Engineer: The target is a GPW/gp25 family protein from Campylobacterales.

Target sequence: MTLAARIIRILTTKLGERVGMPTYGSELYKLRDRALTPETRLLFTKYCKEAIERWEDVSVSSAKIKSFDAKSGKFSFLITLDDGETIEGAA

Starting minibinder: MSDREEFRRAFRLFMRLLGEDMREAARRSPGDDSPEAARRRALRAKIQLIDFLELFGEDVARRRRRAAS

Co-folded model of the target and the binder:
């Protein structure tokens, strides 16, 4: 499984959802019903960095929310790693 | 709430989160004072500041479009 696929899996999994691994996943679910205020966007970045850096040996330089799709309930995002690699997805 | 008050609130949160990020990074590499490590930390902080200014500018622009409609 690629690094990008592993990162997307981490971001799309709720903390506590994976049996035996209570810290696997992200807190992004806490943001889904909130307006895209500057505070919400800052928390998005924080939760992405924490989740990714906990489980992968990489450093996240940037995590930007691009949009929220109310139909799917997912955030469209762009992750940039310290080596310049970018990961786009929805979670 | 005025744009100035919203900026101050968002900037306060940004500074708190930046401080947490810097402490977490230091905890992962204790005592690494090499020039390369300092450069990486400075760049990481600079990118976060640029991202904050962009997201706040986008929010101001969005609010102006809503008010114009």
């Amino acid at each position: 499984m690629t690094l990008a696929a592993r990162i997307i899996r981490i971001l799309t999994t709720k903390l506590g959802e994976r049996v035996g691994m209570p810290t696997y996943g992200s807190e992004l679910y806490k943001l889904r019903d909130r307006a895209l205020t500057p505070e919400t966007r800052l928390l998005f970045t924080k939760y992405c960095k924490e989740a990714i850096e906990r489980w992968e040996d990489v450093s996240v330089s940037s995590a930007k929310i691009k949009s929220f799709d109310a139909k799917s309930g997912k955030f469209s995002f762009l992750i940039t790693l310290d080596d310049g690699e970018t990961i786009e997805g929805a979670a | 709430m005025s744009d100035r008050e919203e900026f101050r609130r968002a900037f306060r949160l940004f500074m708190r989160l930046l401080g947490e990020d810097m402490r977490e990074a230091a905890r992962r590499s204790p005592g690494d004072d090499s020039p390369e490590a300092a450069r990486r930390r400075a760049l990481r902080a600079k990118i976060q500041l640029i991202d904050f200014l962009e997201l706040f500018g986008e929010d101001v622009a969005r609010r102006r479009r809503r008010a114009a409609s």

Analyst: All structures and binding effects here are computed predictions, untested by experiment.

Engineer: Is Ala10Ser, in the binder's first helix, expected to keep, gain or lose binding?

Analyst: It is predicted to gain binding and becomes the running best. Serine, like alanine, only grazes the target's Pro38, Glu39 and Leu42, so the benefit may be indirect. Binder Asp21 gains a salt bridge to target Lys49, and target Arg41 now lies against binder Leu55, clear of the like-charged binder Arg62.

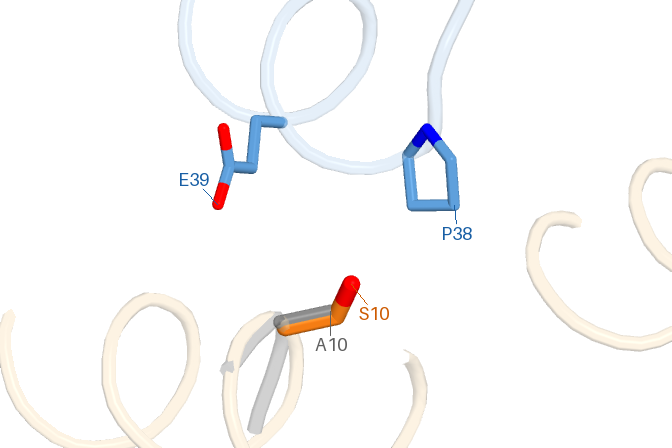
Ala10Ser near target Pro38 and Glu39, with the old side chain gray, the new one orange and target residues blue. Each close-up shows one of several predicted models, with close polar atoms joined by dashes; a bond that most other predictions lack is treated as absent in the text.

Engineer: Give me a call on Asp51Ala, in the second helix: keep, cut, or indifferent?

Analyst: Cut; predicted binding worsens sharply. The aspartate hydrogen-bonds to target Ser62 and forms a salt bridge with target Lys64. Alanine can do neither, which may be why no reliable bound arrangement emerges.

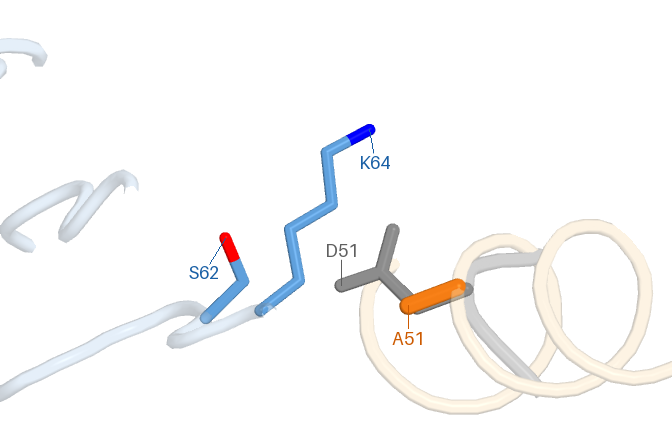
Asp51Ala with target Ser62 and Lys64.

Engineer: Rate Ile47Thr, also in the second helix: helps, hurts, or neutral?

Analyst: It hurts predicted binding badly. Isoleucine rests against target Ser61, which the smaller, more polar threonine hardly reaches. Binder Asp21 and Gln48 also lose their links to target Lys49, and binder Arg44 loses its hydrogen bond to the backbone of target Val60.

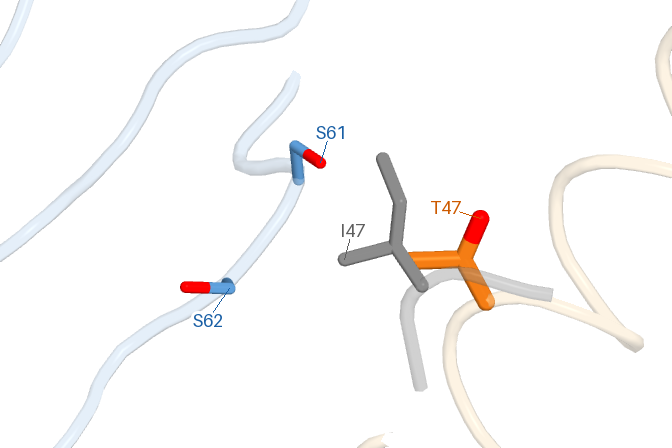
Ile47Thr with target Ser61 and Ser62.

Engineer: Would Gln48Gly + Glu54Lys, both in the second helix, strengthen the binder's grip?

Analyst: No, the modeled grip is far weaker, with no convincing placement. Binder Gln48 gives up a hydrogen bond to target Lys49, and Glu54 a salt bridge to target Lys64. Glycine may loosen the helix and lysine may repel Lys64, but their effects cannot be separated here.

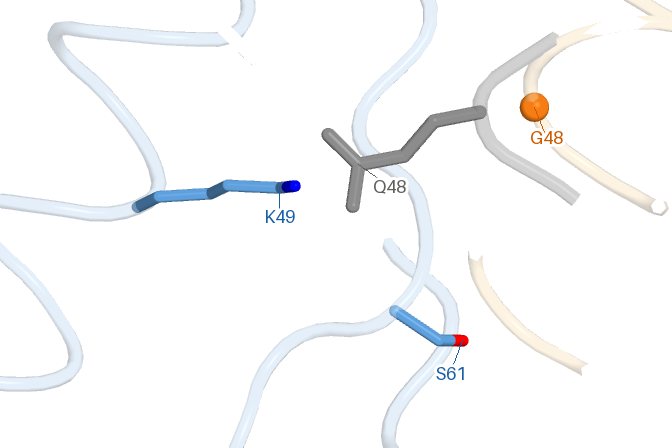
Gln48Gly overlaid on the earlier design's pose, with target Lys49 and Ser61.

Engineer: Should I expect Glu6Lys, in the first helix, to keep, gain or lose binding?

Analyst: Expect a gain, making this the running best. Glutamate only brushes target Pro38, and lysine has no lasting target contact, so direct contacts don't explain it. A positive charge may simply sit better near the target's acidic Glu39.

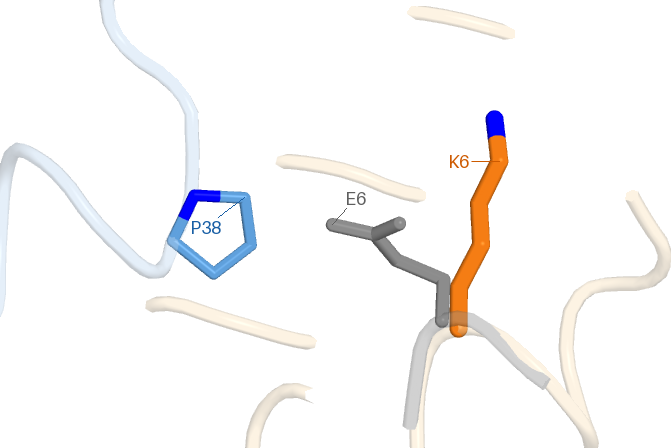
Glu6Lys with target Pro38.

Engineer: What is your call on Gly19Pro + Ile47Thr, one in each helix?

Analyst: Cut; computed binding is much worse, and the binder finds no dependable position. Its Gly19 has no regular target partner, but proline could distort the first helix. Ile47Thr, already costly alone, again replaces the side chain resting on target Ser61. Either could contribute.

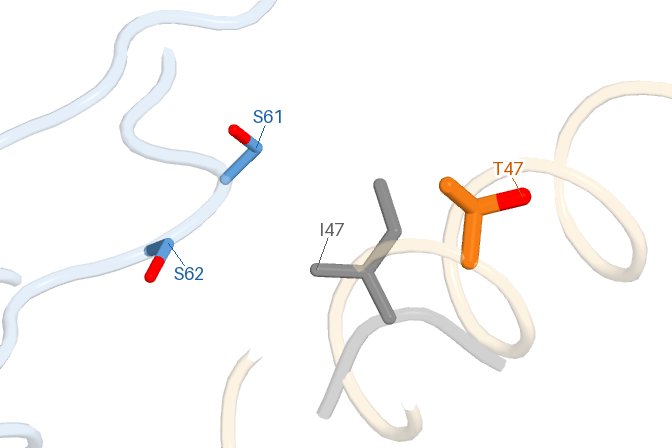
Ile47Thr overlaid on the earlier design's pose, with target Ser61 and Ser62.

Engineer: Does Leu17Ala + Leu55Glu, again one per helix, help, hurt or do neither?

Analyst: It hurts greatly in the prediction, leaving no trustworthy complex. In the running best, Leu17 lies against target Leu42 and Lys46, while Leu55 covers target Pro38, Arg41 and Leu42. Replacing both may strip too much hydrophobic cover from Leu42, though neither can be blamed alone.

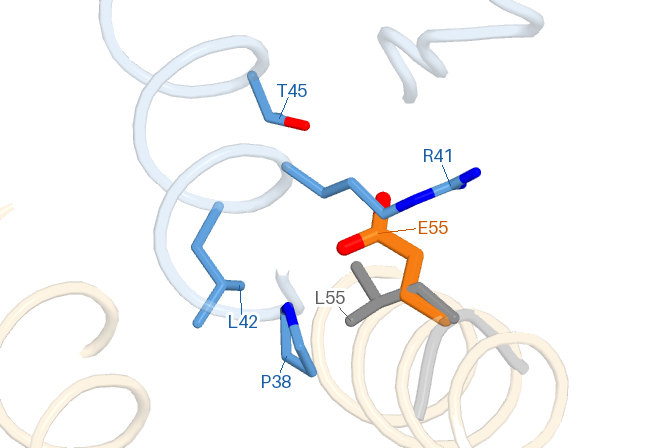
Leu55Glu overlaid on the earlier design's pose, with target Pro38, Arg41, Leu42 and Thr45.

Engineer: Would Lys6Glu + Ala26Arg + Ile47Thr tighten the grip?

Analyst: No, the predicted grip weakens greatly. Binder Glu6 skims target Pro38, and position 26, in the first helix, has no steady contact as either residue. Binder Thr47 loses most of the contact with target Ser61, and binder Arg62 approaches the like-charged target Arg41. Undoing a helpful substitution and loosening that packing may both matter.

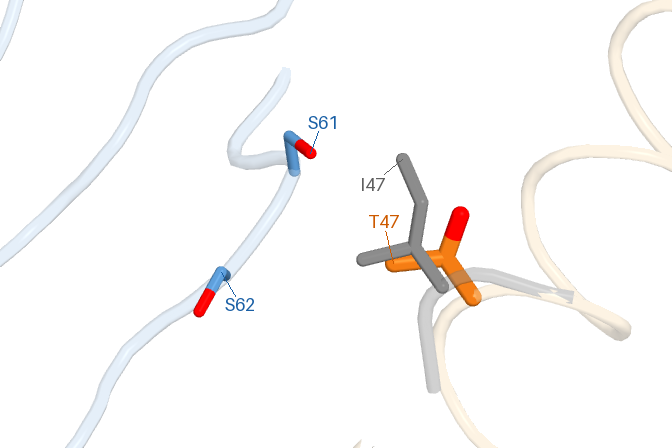
Ile47Thr beside target Ser61 and Ser62.

Engineer: Is Glu20Ile + Arg44Ala + Phe52His likely to keep, gain or lose binding?

Analyst: A large loss is predicted, with no credible docking. First-helix Glu20 gives up its salt bridge to target Lys46. In the second helix, Arg44 gives up links to target Glu53 and the Val60 backbone, and Phe52, which lies against target Leu42, becomes more polar. The damage cannot be assigned to any one substitution.

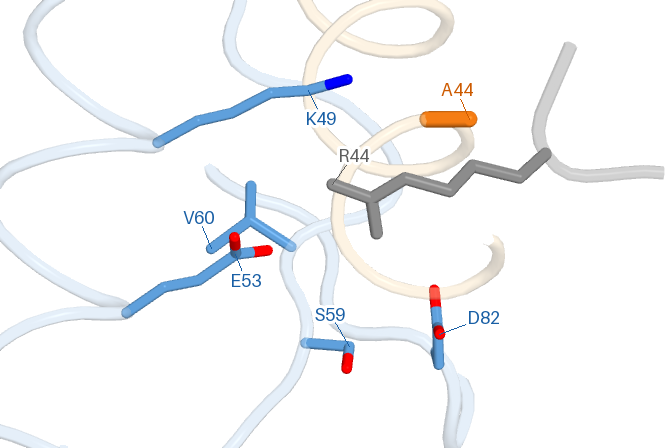
Arg44Ala overlaid on the earlier design's pose, with target Lys49, Glu53, Ser59, Val60 and Asp82.

Engineer: Keep, cut, or indifferent for Lys6Glu + Ser10Ala + Ile47Ala?

Analyst: Cut; modeled binding falls steeply and the placement becomes uncertain. Both earlier gains are reversed, including Ser10, which in the running best hydrogen-bonds to target Glu39. What remains is the starting binder with Ile47Ala, suggesting that alanine is too small against target Ser61.

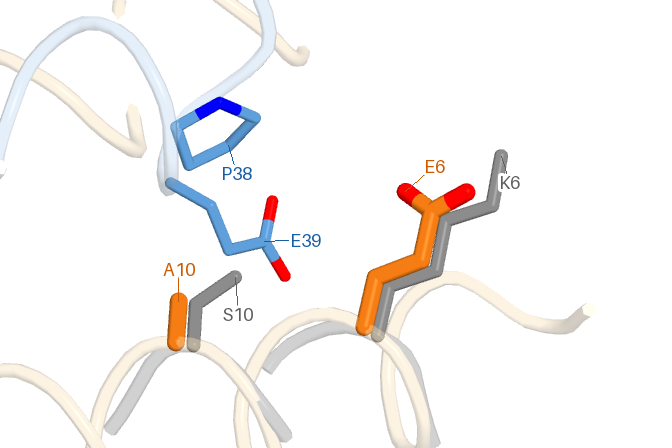
Ser10Ala and Lys6Glu with target Pro38 and Glu39.

Engineer: How do you rate Glu54His, in the second helix?

Analyst: It hurts predicted binding severely. Glutamate pairs with target Lys64, whereas the mostly neutral histidine holds no stable contact. Binder Arg28 also loses its salt bridge to target Glu53, and binder Arg62 nears target Arg41. Together with the variant containing Glu54Lys, this suggests that position 54 needs a negative charge.

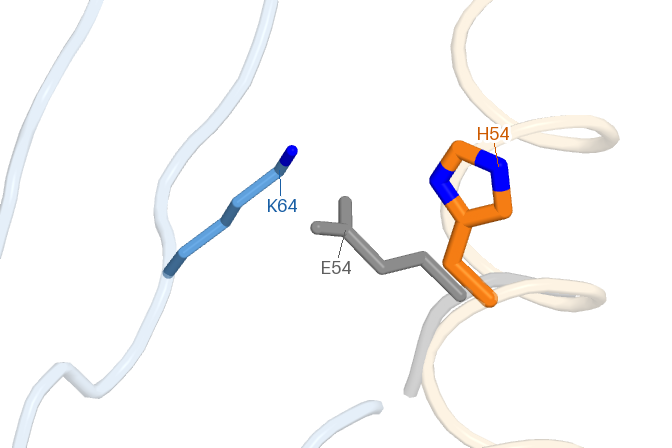
Glu54His with target Lys64.

Engineer: Would Leu55Thr strengthen the hold on the target?

Analyst: No, the computed hold is much weaker. Threonine still meets target Pro38 and Arg41 but no longer reaches Leu42, and binder Arg62 again nears target Arg41. The shorter reach may matter, as may threonine's early branching, which suits helices poorly.

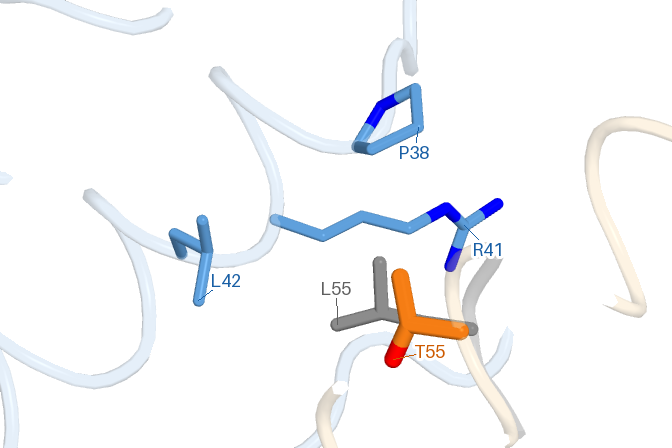
Leu55Thr with target Pro38, Arg41 and Leu42.

Engineer: Do you expect Arg28Leu, in the first helix, to keep, gain or lose binding?

Analyst: I expect a large loss. Arginine forms a salt bridge with target Glu53, while leucine finds no lasting partner. That acidic site appears to favor a long, positively charged side chain.

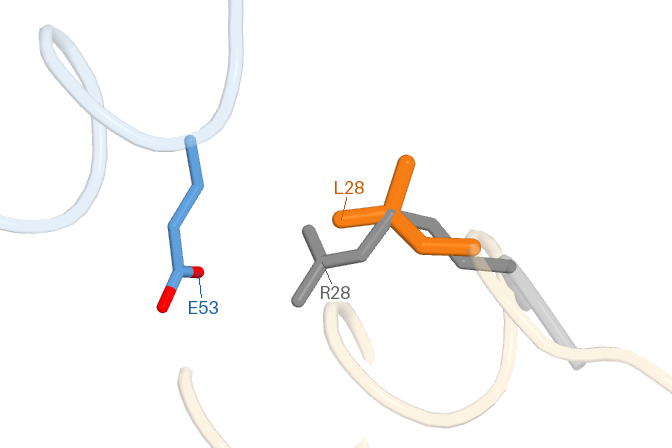
Arg28Leu with target Glu53.

Engineer: Give me a call on Ala26Arg + Ile47Thr + Leu55Glu.

Analyst: Keep; predicted binding improves, and all three enter the running best. Binder Arg26 has no steady contact, Thr47 only grazes target Ser61, and Glu55 keeps the leucine's contact with target Arg41 while dropping Pro38 and Leu42.

Glutamate may suit the positive Arg41, especially with binder Arg62 now close by, but no salt bridge appears there. The contacts don't fully explain the gain. Each substitution also occurs in a much poorer variant, so the combination seems to matter.

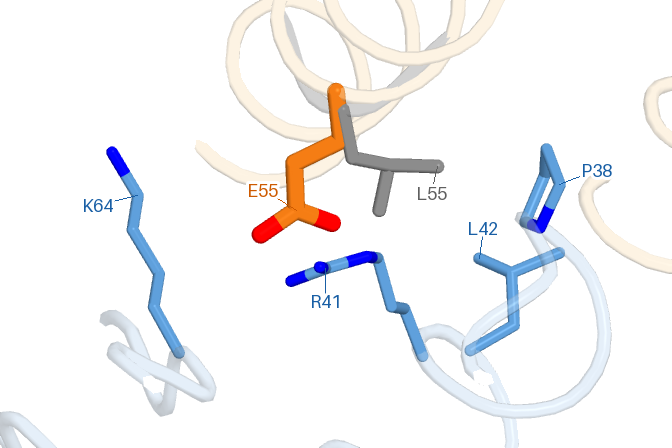
Leu55Glu with target Pro38, Arg41, Leu42 and Lys64.

Engineer: Rate Lys6Glu alone on this background: helps, hurts, or neutral?

Analyst: It hurts modeled binding, so Lys6 stays. Lysine lightly touches target Glu39, whereas glutamate settles against target Pro38, and binder Asp59 gains packing and a salt bridge with target Arg41. Repulsion from Glu39 may outweigh those additions, consistent with the earlier benefit of Glu6Lys.

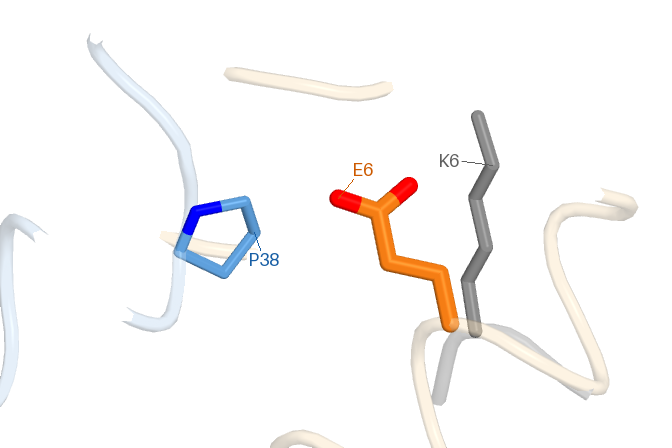
Lys6Glu with target Pro38.

Engineer: Would Gln48Ala + Ile50Thr, both in the second helix, strengthen the grip?

Analyst: Yes, predicted binding strengthens, and both join the running best. Alanine gives up glutamine's contact with target Lys49, which regains its salt bridge to binder Asp21. Binder position 50 has no persistent target contact before or after. Alanine may leave room for that bridge while supporting the helix, but neither substitution is tested alone.

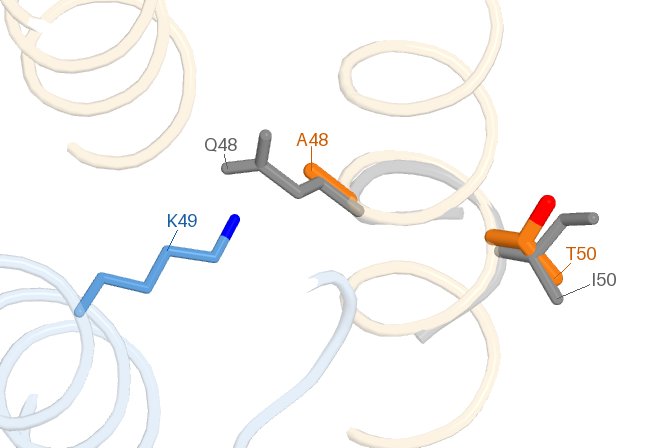
Gln48Ala + Ile50Thr with target Lys49.

Engineer: Which design is best overall?

Analyst: The one carrying Glu6Lys + Ala10Ser + Ala26Arg + Ile47Thr + Gln48Ala + Ile50Thr + Leu55Glu. It is predicted to bind far better than the start, with a confidently modeled interface.

Final sequence: MSDREKFRRSFRLFMRLLGEDMREARRRSPGDDSPEAARRRALRAKTALTDFLEEFGEDVARRRRRAAS

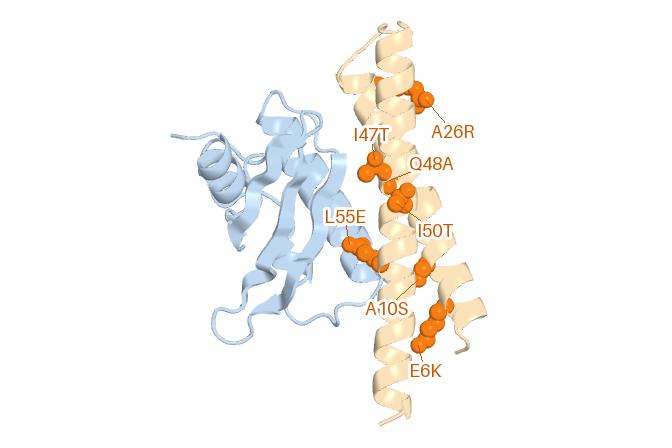
The whole final complex, with the target pale blue, the binder pale orange and side chains that differ from the start as orange spheres.

Engineer: What does this target want from a binder?

Analyst: The predictions favor a hydrophobic patch flanked by complementary charges. Binder Leu13, Phe14, Leu17 and Phe52 cover target Leu42, while binder Phe56 and Asp59 meet target Pro38.

Single substitutions most clearly support acidic side chains at binder positions 51 and 54, facing target Lys64, and arginine at 28, facing target Glu53. In the final model, Arg28 hydrogen-bonds to that glutamate's backbone while binder Arg44 supplies the salt bridge. Binder Glu20 and Asp21 pair with target Lys46 and Lys49. Near target Glu39, the favored binder has a salt bridge from Arg9, a hydrogen bond from Ser10, and lysine rather than glutamate at 6.

The predictions argue against removing those charge partners and, less directly, against stripping the cover from target Leu42 or introducing proline or glycine into the helices. Binder positions 47 and 55 depend on context: threonine alone at either is strongly disfavored, yet Thr47 is part of a favored combination with Glu55 and Arg26.